Biochemist: An aspartate on a target helix meets a run of backbone groups in the nanobody's CDR2 loop. The target is a STAS-like domain-containing protein from Gammaproteobacteria.

Target: MDNCLISLPNEFQTLATRKTGNSARQKLLEHLSHSNKVTLDFGDSTISPSFADELIGILAKDMGFDNFKQQVRMINVSASSQAIIKHVLTQRLYSHVA

Starting nanobody: QVQLQESGGGLVQPGGSLRLSCAASGSTSGINLMGWYRQAPGKQRELVAAILRGGLTAYADSVKGRFTISRDNAKNTVYLQMNSLKPEDTAVYYCTATQFSRNRVYWGQGTQVTVSS

Here is the predicted structure of the unmutated complex.
């Protein structure tokens, strides 16, 4: 199975809304259902926390982080976007109720 | 290996409903993403709906609001409730299951759904 590339800034009108994050996630899930590993190319673009949570945070929590890391690679992620992604992953994966 | 058994297809009038089921058996440990694809004659196979083990779903735009995917994780079974069926929903529907840790996707043999007056 070949890796699939999703160029986020080229394929979506904005990287700033939950609606667009949901659309990107649906495309990613379609590729994963074909046993394609997926590379997300951020193109050094600015992303919002809501987009990142919808595409990455929610997905990583549902898949489990080990599965997410194995199937999804992220490239061209600016420093500010890296911080946002780390934040949403931390909130989804490591927050719990005592 | 994983075997997938679809059931519930058939002939139905426009506006009708069908419920598809797909049970996974065999080495089912690690099945996570399950879903349904369909292929009409002369068309490419397309995703209809998918569901992750945690319940997160995806739907093709053409079926949103009419089809509902669900699963029973204890039985490794996925369901597709198809309401308000249209002639353009006519296709062979294939069940899929993905084991991410083994990078394996399994496919059922398909069940025919025909929507015709």
């Amino acid at each position: 199975m070949d890796n699939c590339l999703i160029s986020l800034p080229n394929e979506f009108q904005t990287l700033a809304t939950r609606k667009t994050g949901n659309s990107a996630r649906q495309k990613l899930l379609e590729h994963l259902s074909h046993s394609n590993k997926v590379t997300l190319d951020f193109g050094d673009s600015t992303i919002s926390p809501s987009f990142a949570d919808e595409l990455i945070g929610i997905l990583a929590k549902d898949m489990g982080f080990d599965n997410f890391k194995q199937q999804v690679r992220m490239i061209n992620v600016s420093a500010s976007s890296q911080a946002i992604i780390k934040h949403v992953l931390t909130q989804r994966l490591y927050s719990h109720v005592a | 290996q994983v075997q997938l058994q679809e059931s519930g297809g058939g002939l139905v009038q426009p506006g009708g409903s069908l419920r598809l089921s797909c049970a996974a058996s065999g080495s089912t440990s690690g099945i996570n993403l399950m879903g349904w694809y369909r292929q009409a004659p002369g068309k490419q196979r397309e995703l209809v709906a998918a569901i992750l083990r945690g319940g997160l779903t995806a739907y093709a735009d053409s079926v949103k609001g009419r089809f509902t995917i669900s699963r029973d994780n204890a039985k490794n079974t996925v369901y597709l409730q198809m309401n308000s069926l249209k002639p353009e929903d006519t296709a062979v529907y294939y069940c899929t299951a993905t084991q991410f840790s083994r990078n394996r996707v399994y496919w059922g043999q398909g069940t025919q759904v025909t929507v015709s007056s």

With each chain numbered sequentially, how do they meet?

Structural biologist: Every structure and outcome here is computed, and none is measured. That aspartate, Asp62, hydrogen-bonds to the backbone of binder Gly54, Gly55 and Leu56. Binder Leu33, Leu52 and Phe100 cover a greasy patch formed by target Leu29, Leu32 and Met63, while framework Tyr37 hydrogen-bonds to target Glu30, Ser33 and His34.

Biochemist: Do the CDR2 substitutions L56H and A58Y make this a weaker binder?

Structural biologist: Yes, weaker in the prediction. His56 hydrogen-bonds to target Asp62 but gives up leucine's contact with target Arg25 and Leu59. Tyr58 lies against target Glu30, leaving Gln26 and Leu29, where alanine fitted. Binder Gly55 and Tyr37 also lose bonds to Asp62 and Glu30, respectively.

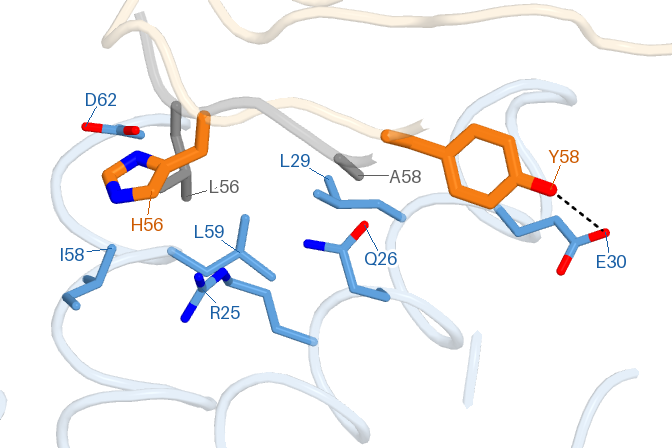
L56H and A58Y near target Arg25, Gln26, Leu29, Glu30 and Asp62, with old side chains gray, new ones orange and target residues blue. Here and below, any dashes link polar atoms that lie close in one sampled model; the text goes by what most predictions agree on, which may be fewer bonds.

Biochemist: Summarise the consequence of T98L with S101L, in CDR3.

Structural biologist: Reduced predicted binding. Both leucines only graze the target, like the polar residues they replace, so they add grease with little to bury it against. Binder Phe100 loses its contact with target Leu32 and its backbone bond to Gln71.

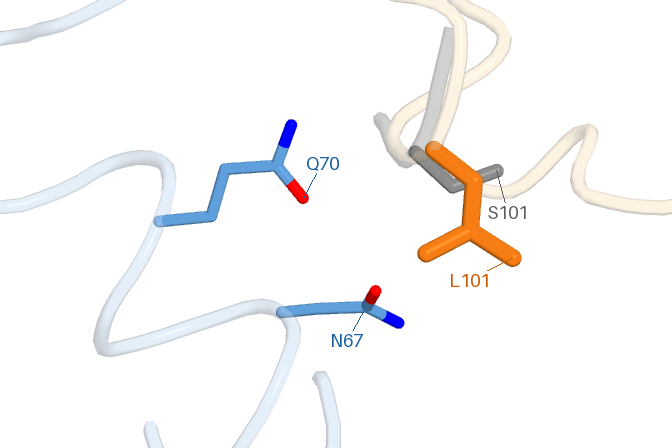
S101L beside target Asn67 and Gln70.

Biochemist: Does the nanobody bind better with L56V and T57A in CDR2?

Structural biologist: Yes, it is predicted to, and this candidate becomes the running best. The shorter Val56 keeps target Arg25 and the backbone bond to Asp62, though it leaves Ile58 and Leu59. Ala57 brushes target Leu29, where threonine had no lasting contact. Binder Tyr37 loses its bond to target Glu30, so the contacts don't readily explain the gain.

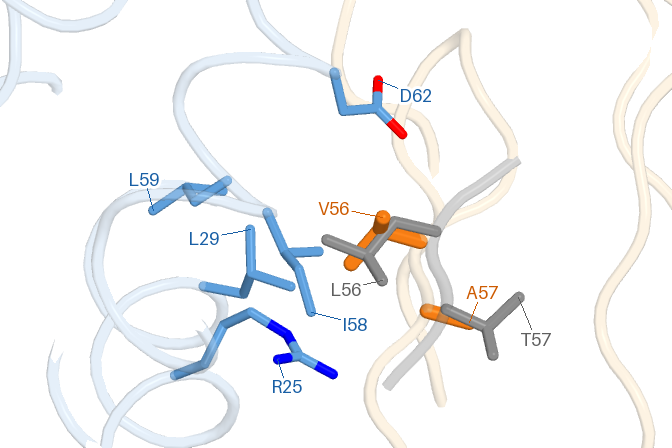
L56V and T57A with target Arg25, Leu29, Ile58, Leu59 and Asp62.

Biochemist: How does N32E in CDR1, with L52H, R53N and A58H in CDR2, alter recognition?

Structural biologist: Predicted recognition worsens sharply, and no reliable pose emerges. Binder Asn32 and Arg53 were peripheral, but Leu52 lay against target Leu29, Asp62 and Met63, and Ala58 against Gln26 and Leu29. Polar rings may suit those places poorly, though no substitution is isolated.

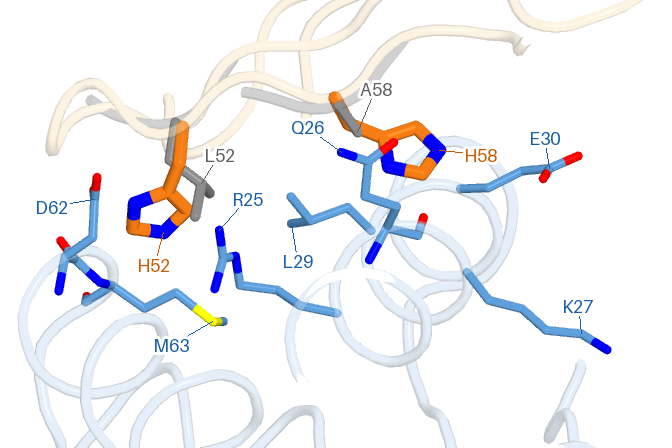
A58H and L52H laid onto the earlier pose, near target Gln26, Leu29, Asp62 and Met63.

Biochemist: True or false: V56I with A58D would cost some binding.

Structural biologist: True, a large predicted loss. Ile56 still touches target Arg25 and Asp62 but loses the backbone bond to the latter. Asp58 keeps alanine's neighbours, which puts a carboxylate against target Leu29, probably at a cost in shed water.

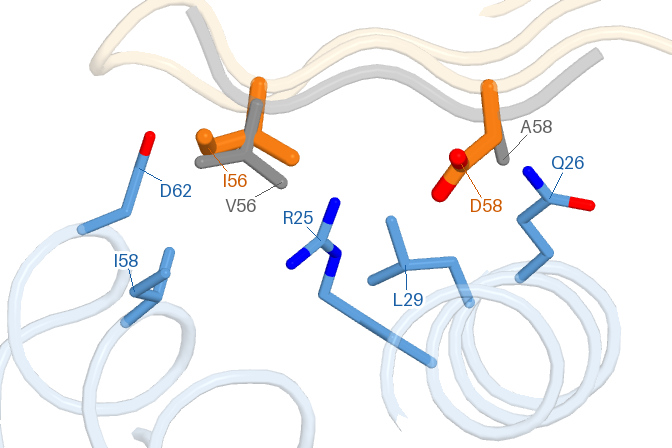
V56I and A58D with target Arg25, Gln26, Leu29 and Asp62.

Biochemist: True or false: a candidate with R53A, G54S, G55F and V105M binds less tightly than the running best.

Structural biologist: True, far less tightly by prediction, with no dependable placement. Binder Arg53 and CDR3's Val105 made only glancing contact, whereas both glycines bonded to target Asp62. Glycine permits unusual backbone angles, so replacing the pair may distort that turn.

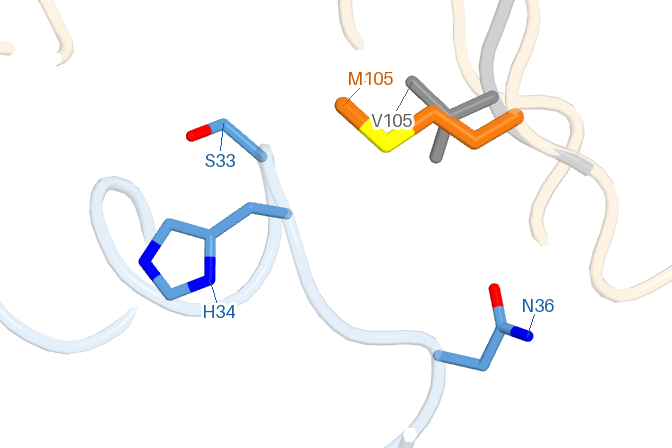
V105M near target Ser33, His34 and Asn36.

Biochemist: Would L33W, R53N, V56Y and F100V, spread over the three loops, weaken the binder?

Structural biologist: Yes, greatly, in the model, and the pose becomes uncertain. Large rings replace binder Leu33, which rested on target Leu32 and Ser33, and Val56, beside Asp62. Meanwhile valine replaces the ring that spanned target Leu32, Met63, Asn67 and Gln71. Crowding and lost coverage could both contribute.

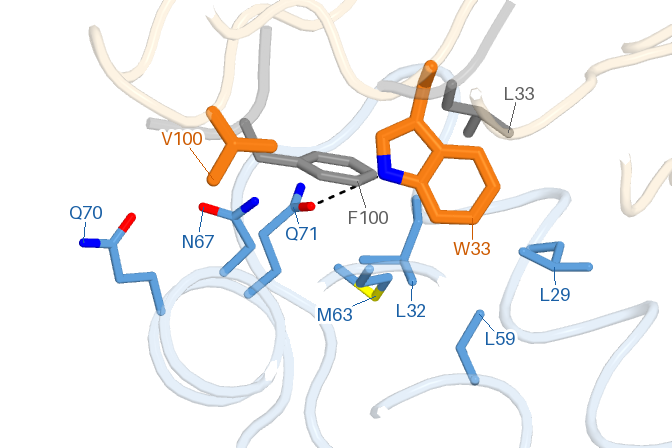
F100V and L33W near target Leu29, Leu32, Met63, Asn67 and Gln71.

Biochemist: What is the consequence of L52G with S101G?

Structural biologist: Much reduced predicted binding. Gly52 abandons target Leu29 and Met63 and only skims Asp62, while position 101 stays marginal. Binder Phe100 loses target Leu32 and its bond to Gln71. New hydrogen bonds from binder Asn32 and Ala57 apparently cannot repay the lost hydrophobic burial.

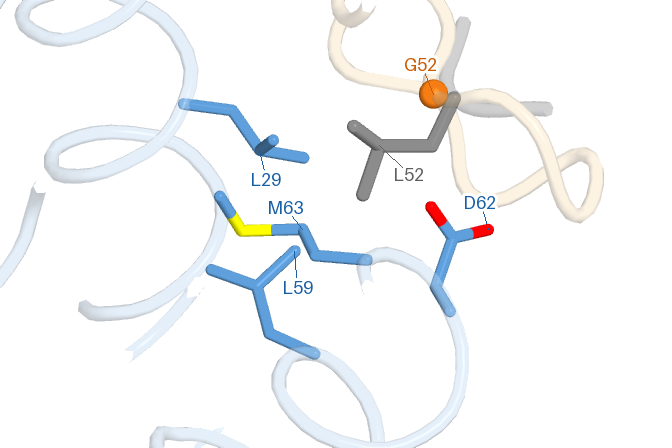
L52G with target Leu29, Leu59, Asp62 and Met63.

Biochemist: Is binding better with L33I, R53Y, A57P and N103D?

Structural biologist: No, it is predicted to be worse, despite new polar contacts. CDR3's Asp103 forms a salt bridge with target Lys37, and Tyr53's backbone bonds to target Asp62. Ile33 keeps leucine's partners and Pro57 touches only lightly. Binder Tyr37 loses packing against target Ser33, and Phe100 its bond to Gln71, but the cause remains unclear.

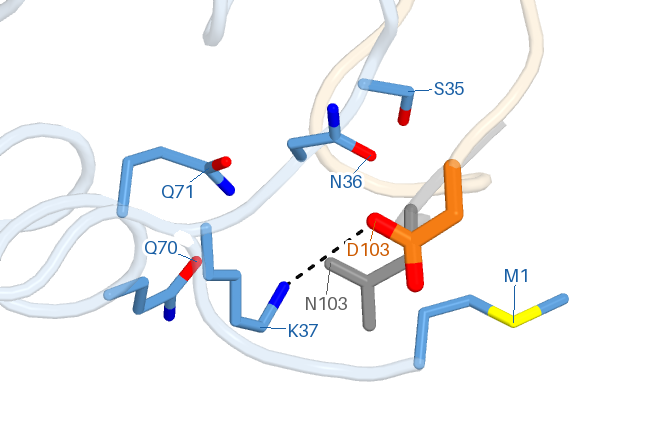
N103D near target Ser35, Asn36, Lys37 and Gln71.

Biochemist: How do L52E, G55S, F100L and R104K change recognition?

Structural biologist: It worsens greatly in the prediction, and the nanobody adopts a different pose. Glu52 now bonds to target Ser48 and Ser50, Leu100 lies against target Ala16, Thr46 and Ser48, and neither Ser55 nor Lys104 holds a contact. A carboxylate at 52 would plausibly be unwelcome at the original site, between target Leu29 and acidic Asp62.

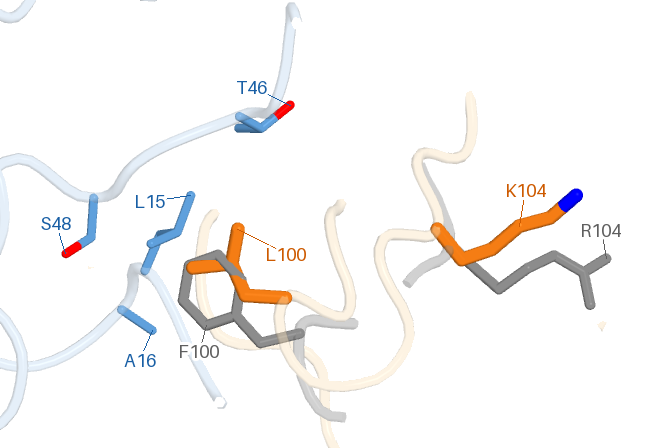
F100L and R104K, with the old binder laid onto the new pose, near target Leu15, Ala16, Thr46 and Ser48.

Biochemist: True or false: G55K, A58T, T98R and N103S would sacrifice binding.

Structural biologist: False; predicted binding is retained at about the same level, and the running best stands. Lys55 preserves the backbone bond to target Asp62, and Thr58 keeps alanine's contacts. Arg98 gains bonds to target Gln71 and the Leu32 backbone, and Ser103's backbone bonds to target Ser35. Binder Phe100 loses Leu32, so gains and losses may cancel.

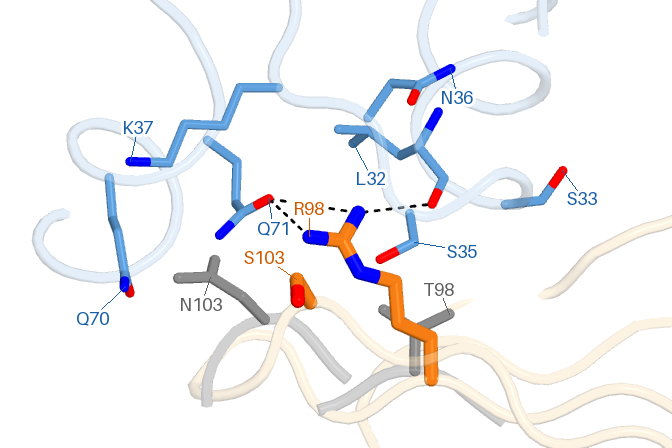
T98R and N103S with target Leu32, Ser33, Ser35 and Gln71.

Biochemist: True or false: L52K with S101H binds less tightly than the running best.

Structural biologist: True, with a large predicted drop and no trustworthy pose. Binder Ser101 was at the fringe, so I suspect position 52. Lysine might seem a partner for target Asp62, but it also brings a charge to where leucine covered target Leu29 and Met63.

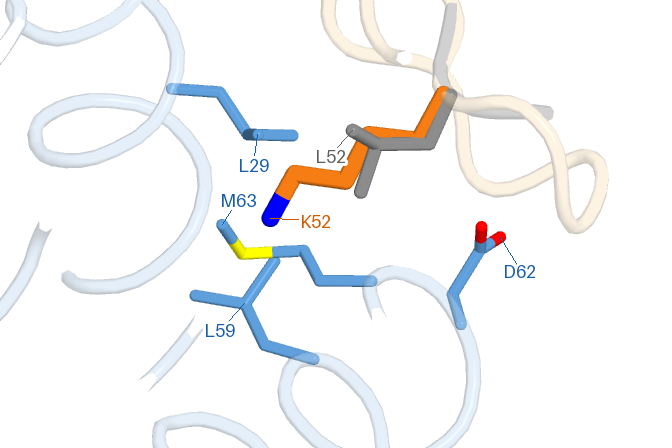
L52K laid onto the earlier pose, near target Leu29, Leu59, Asp62 and Met63.

Biochemist: Does L33I, with Q99V, R102E and R104A in CDR3, make a weaker binder?

Structural biologist: Not weaker; predicted stronger, in fact, and it becomes the running best. Ile33 still rests on target Leu32 and Ser33. Val99 and Glu102, like their predecessors, make no lasting contact. Ala104 gains a backbone bond to target Ser35, where arginine had no steady partner, and binder Ala57 gains one to target Gln26. These may outweigh binder Phe100 losing Leu32 and its Gln71 bond, though no single substitution can be credited.

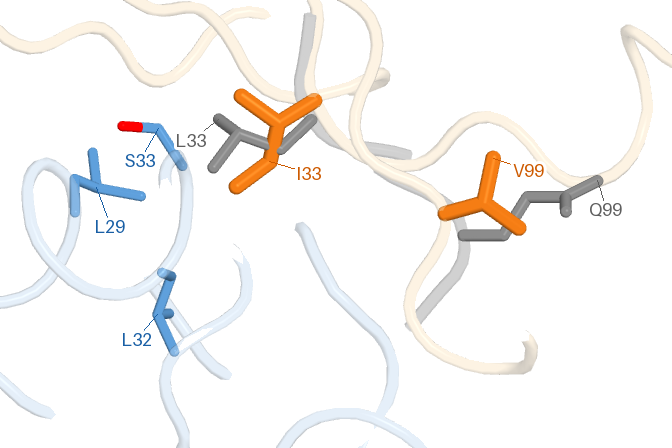
L33I and Q99V near target Leu29, Leu32 and Ser33.

Biochemist: Summarise the effect of N32S with N103W.

Structural biologist: Reduced binding is predicted. Position 32 still just brushes target Asn67. Trp103 spreads over target Met1, Lys37 and Gln71, but the backbone bonds from binder positions 103 and 104 to target Ser35 both disappear. The bulky ring may pull that stretch out of place.

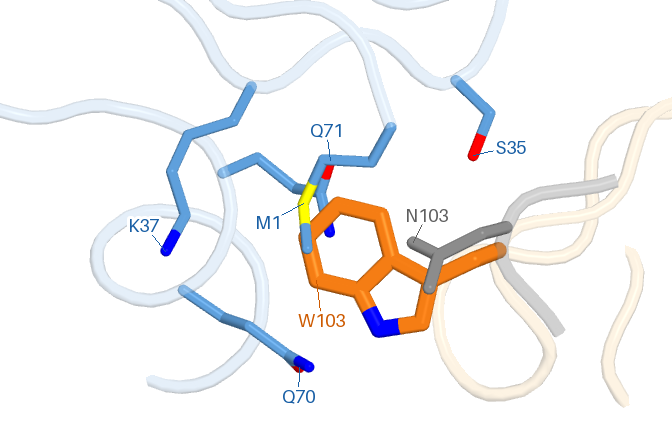
N103W with target Met1, Ser35, Lys37 and Gln71.

Biochemist: Does it bind better with I33T, Y59S, F100D and A104G?

Structural biologist: No, far worse by prediction. Thr33 adds a bond to the target Leu32 backbone, and CDR2's Ser59 keeps its backbone bond to target Gln26. However, Asp100 leaves target Met63, Asn67 and Gln71, Gly104 loses target Ser35, and binder Tyr37 lets go of target His34. New polar contacts seem a poor exchange for that aromatic packing.

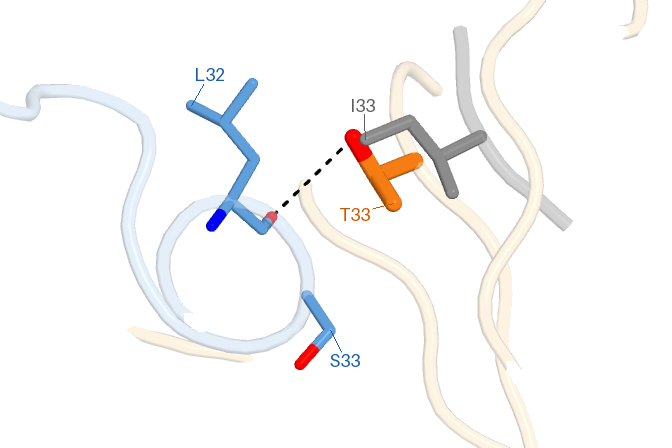
I33T beside target Leu32 and Ser33.

Biochemist: How is recognition altered by I33T, A50P, G55P and V56Q?

Structural biologist: It deteriorates markedly in the model. Thr33 loses target Leu32, and Gln56 keeps the Asp62 bond but loses Arg25. Pro50 gains contact with target Leu29, while Pro55, lacking an amide hydrogen, cannot donate glycine's bond to Asp62. Binder Leu52 also slips off target Met63, suggesting a disturbed CDR2.

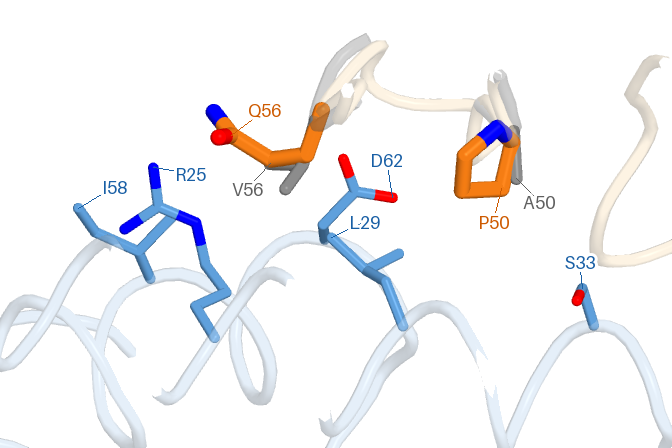
V56Q and A50P with target Arg25, Leu29, Ser33, Ile58 and Asp62.

Biochemist: True or false: N32S, A50Y, A57S and V105S would cost binding.

Structural biologist: True; the predicted loss is large, and no convincing complex forms. Binder Ala50 sat just off target Ser33, where tyrosine may not fit. Ala57 bonded to target Gln26, and Val105 lay against target His34 and Ser35, packing that serine might not sustain. Without a pose, these remain guesses.

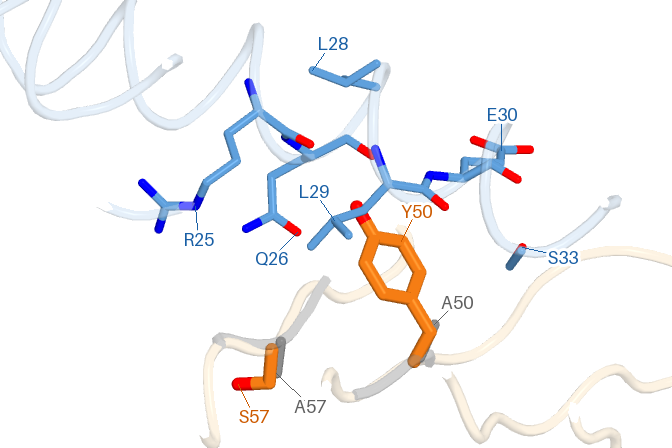
A50Y and A57S laid onto the earlier pose, near target Gln26, Leu29, Glu30 and Ser33.

Biochemist: True or false: G54S with F100Y binds less tightly than the running best.

Structural biologist: True, much less tightly in the prediction. Tyr100 keeps phenylalanine's contacts and adds a bond to the target Leu32 backbone, and Ser54 adds a side-chain bond to target Asp62. Yet binder Gly55 and Val56 lose their backbone bonds to that aspartate, and Leu52 loses target Met63. Serine may reshape the turn, though it isn't tested alone.

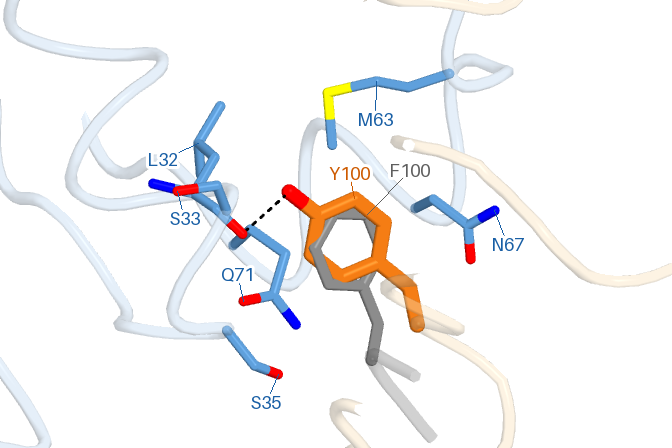
F100Y with target Leu32, Met63, Asn67 and Gln71.

Biochemist: Which design is best overall?

Structural biologist: The one carrying L33I, L56V, T57A, Q99V, R102E and R104A. Its predicted binding is far better than the start's, and its modelled interface is confident.

Final nanobody: QVQLQESGGGLVQPGGSLRLSCAASGSTSGINIMGWYRQAPGKQRELVAAILRGGVAAYADSVKGRFTISRDNAKNTVYLQMNSLKPEDTAVYYCTATVFSENAVYWGQGTQVTVSS

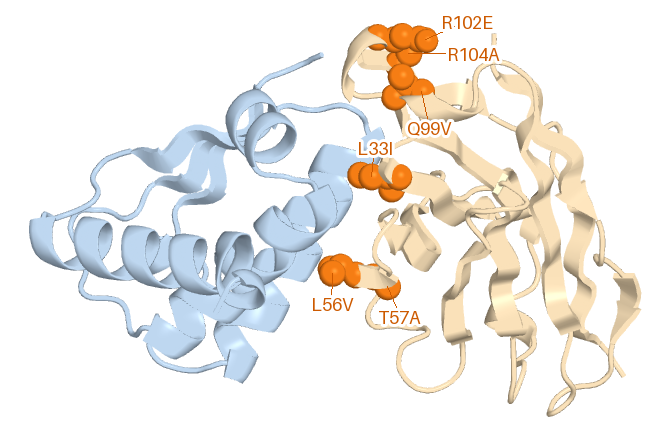
The final complex, target pale blue and binder pale orange, with side chains that differ from the start as orange spheres.

Biochemist: So what does this target want from a binder?

Structural biologist: The predictions favor backbone hydrogen bonds around a hydrophobic centre. Binder Gly54, Gly55 and Val56 hold target Asp62, Ala57 and Tyr59 hold target Gln26, and Asn103 and Ala104 hold target Ser35. For packing, they favor binder Leu52 over target Leu29 and Met63, Phe100 against Met63, Asn67 and Gln71, and isoleucine or leucine at 33 against Leu32. Binder Tyr37 and Val105 flank target His34. Position 58 seems to need something small and uncharged, while 55 can accept lysine in at least one combination.

They disfavor replacing binder Leu52, Gly54 or Phe100, putting proline at 55, or adding large rings at 56, 58 or 103. Because substitutions come in groups, these preferences are inferences. Above all, they discourage adding a side-chain contact at the expense of the backbone bonds to target Asp62 and Ser35.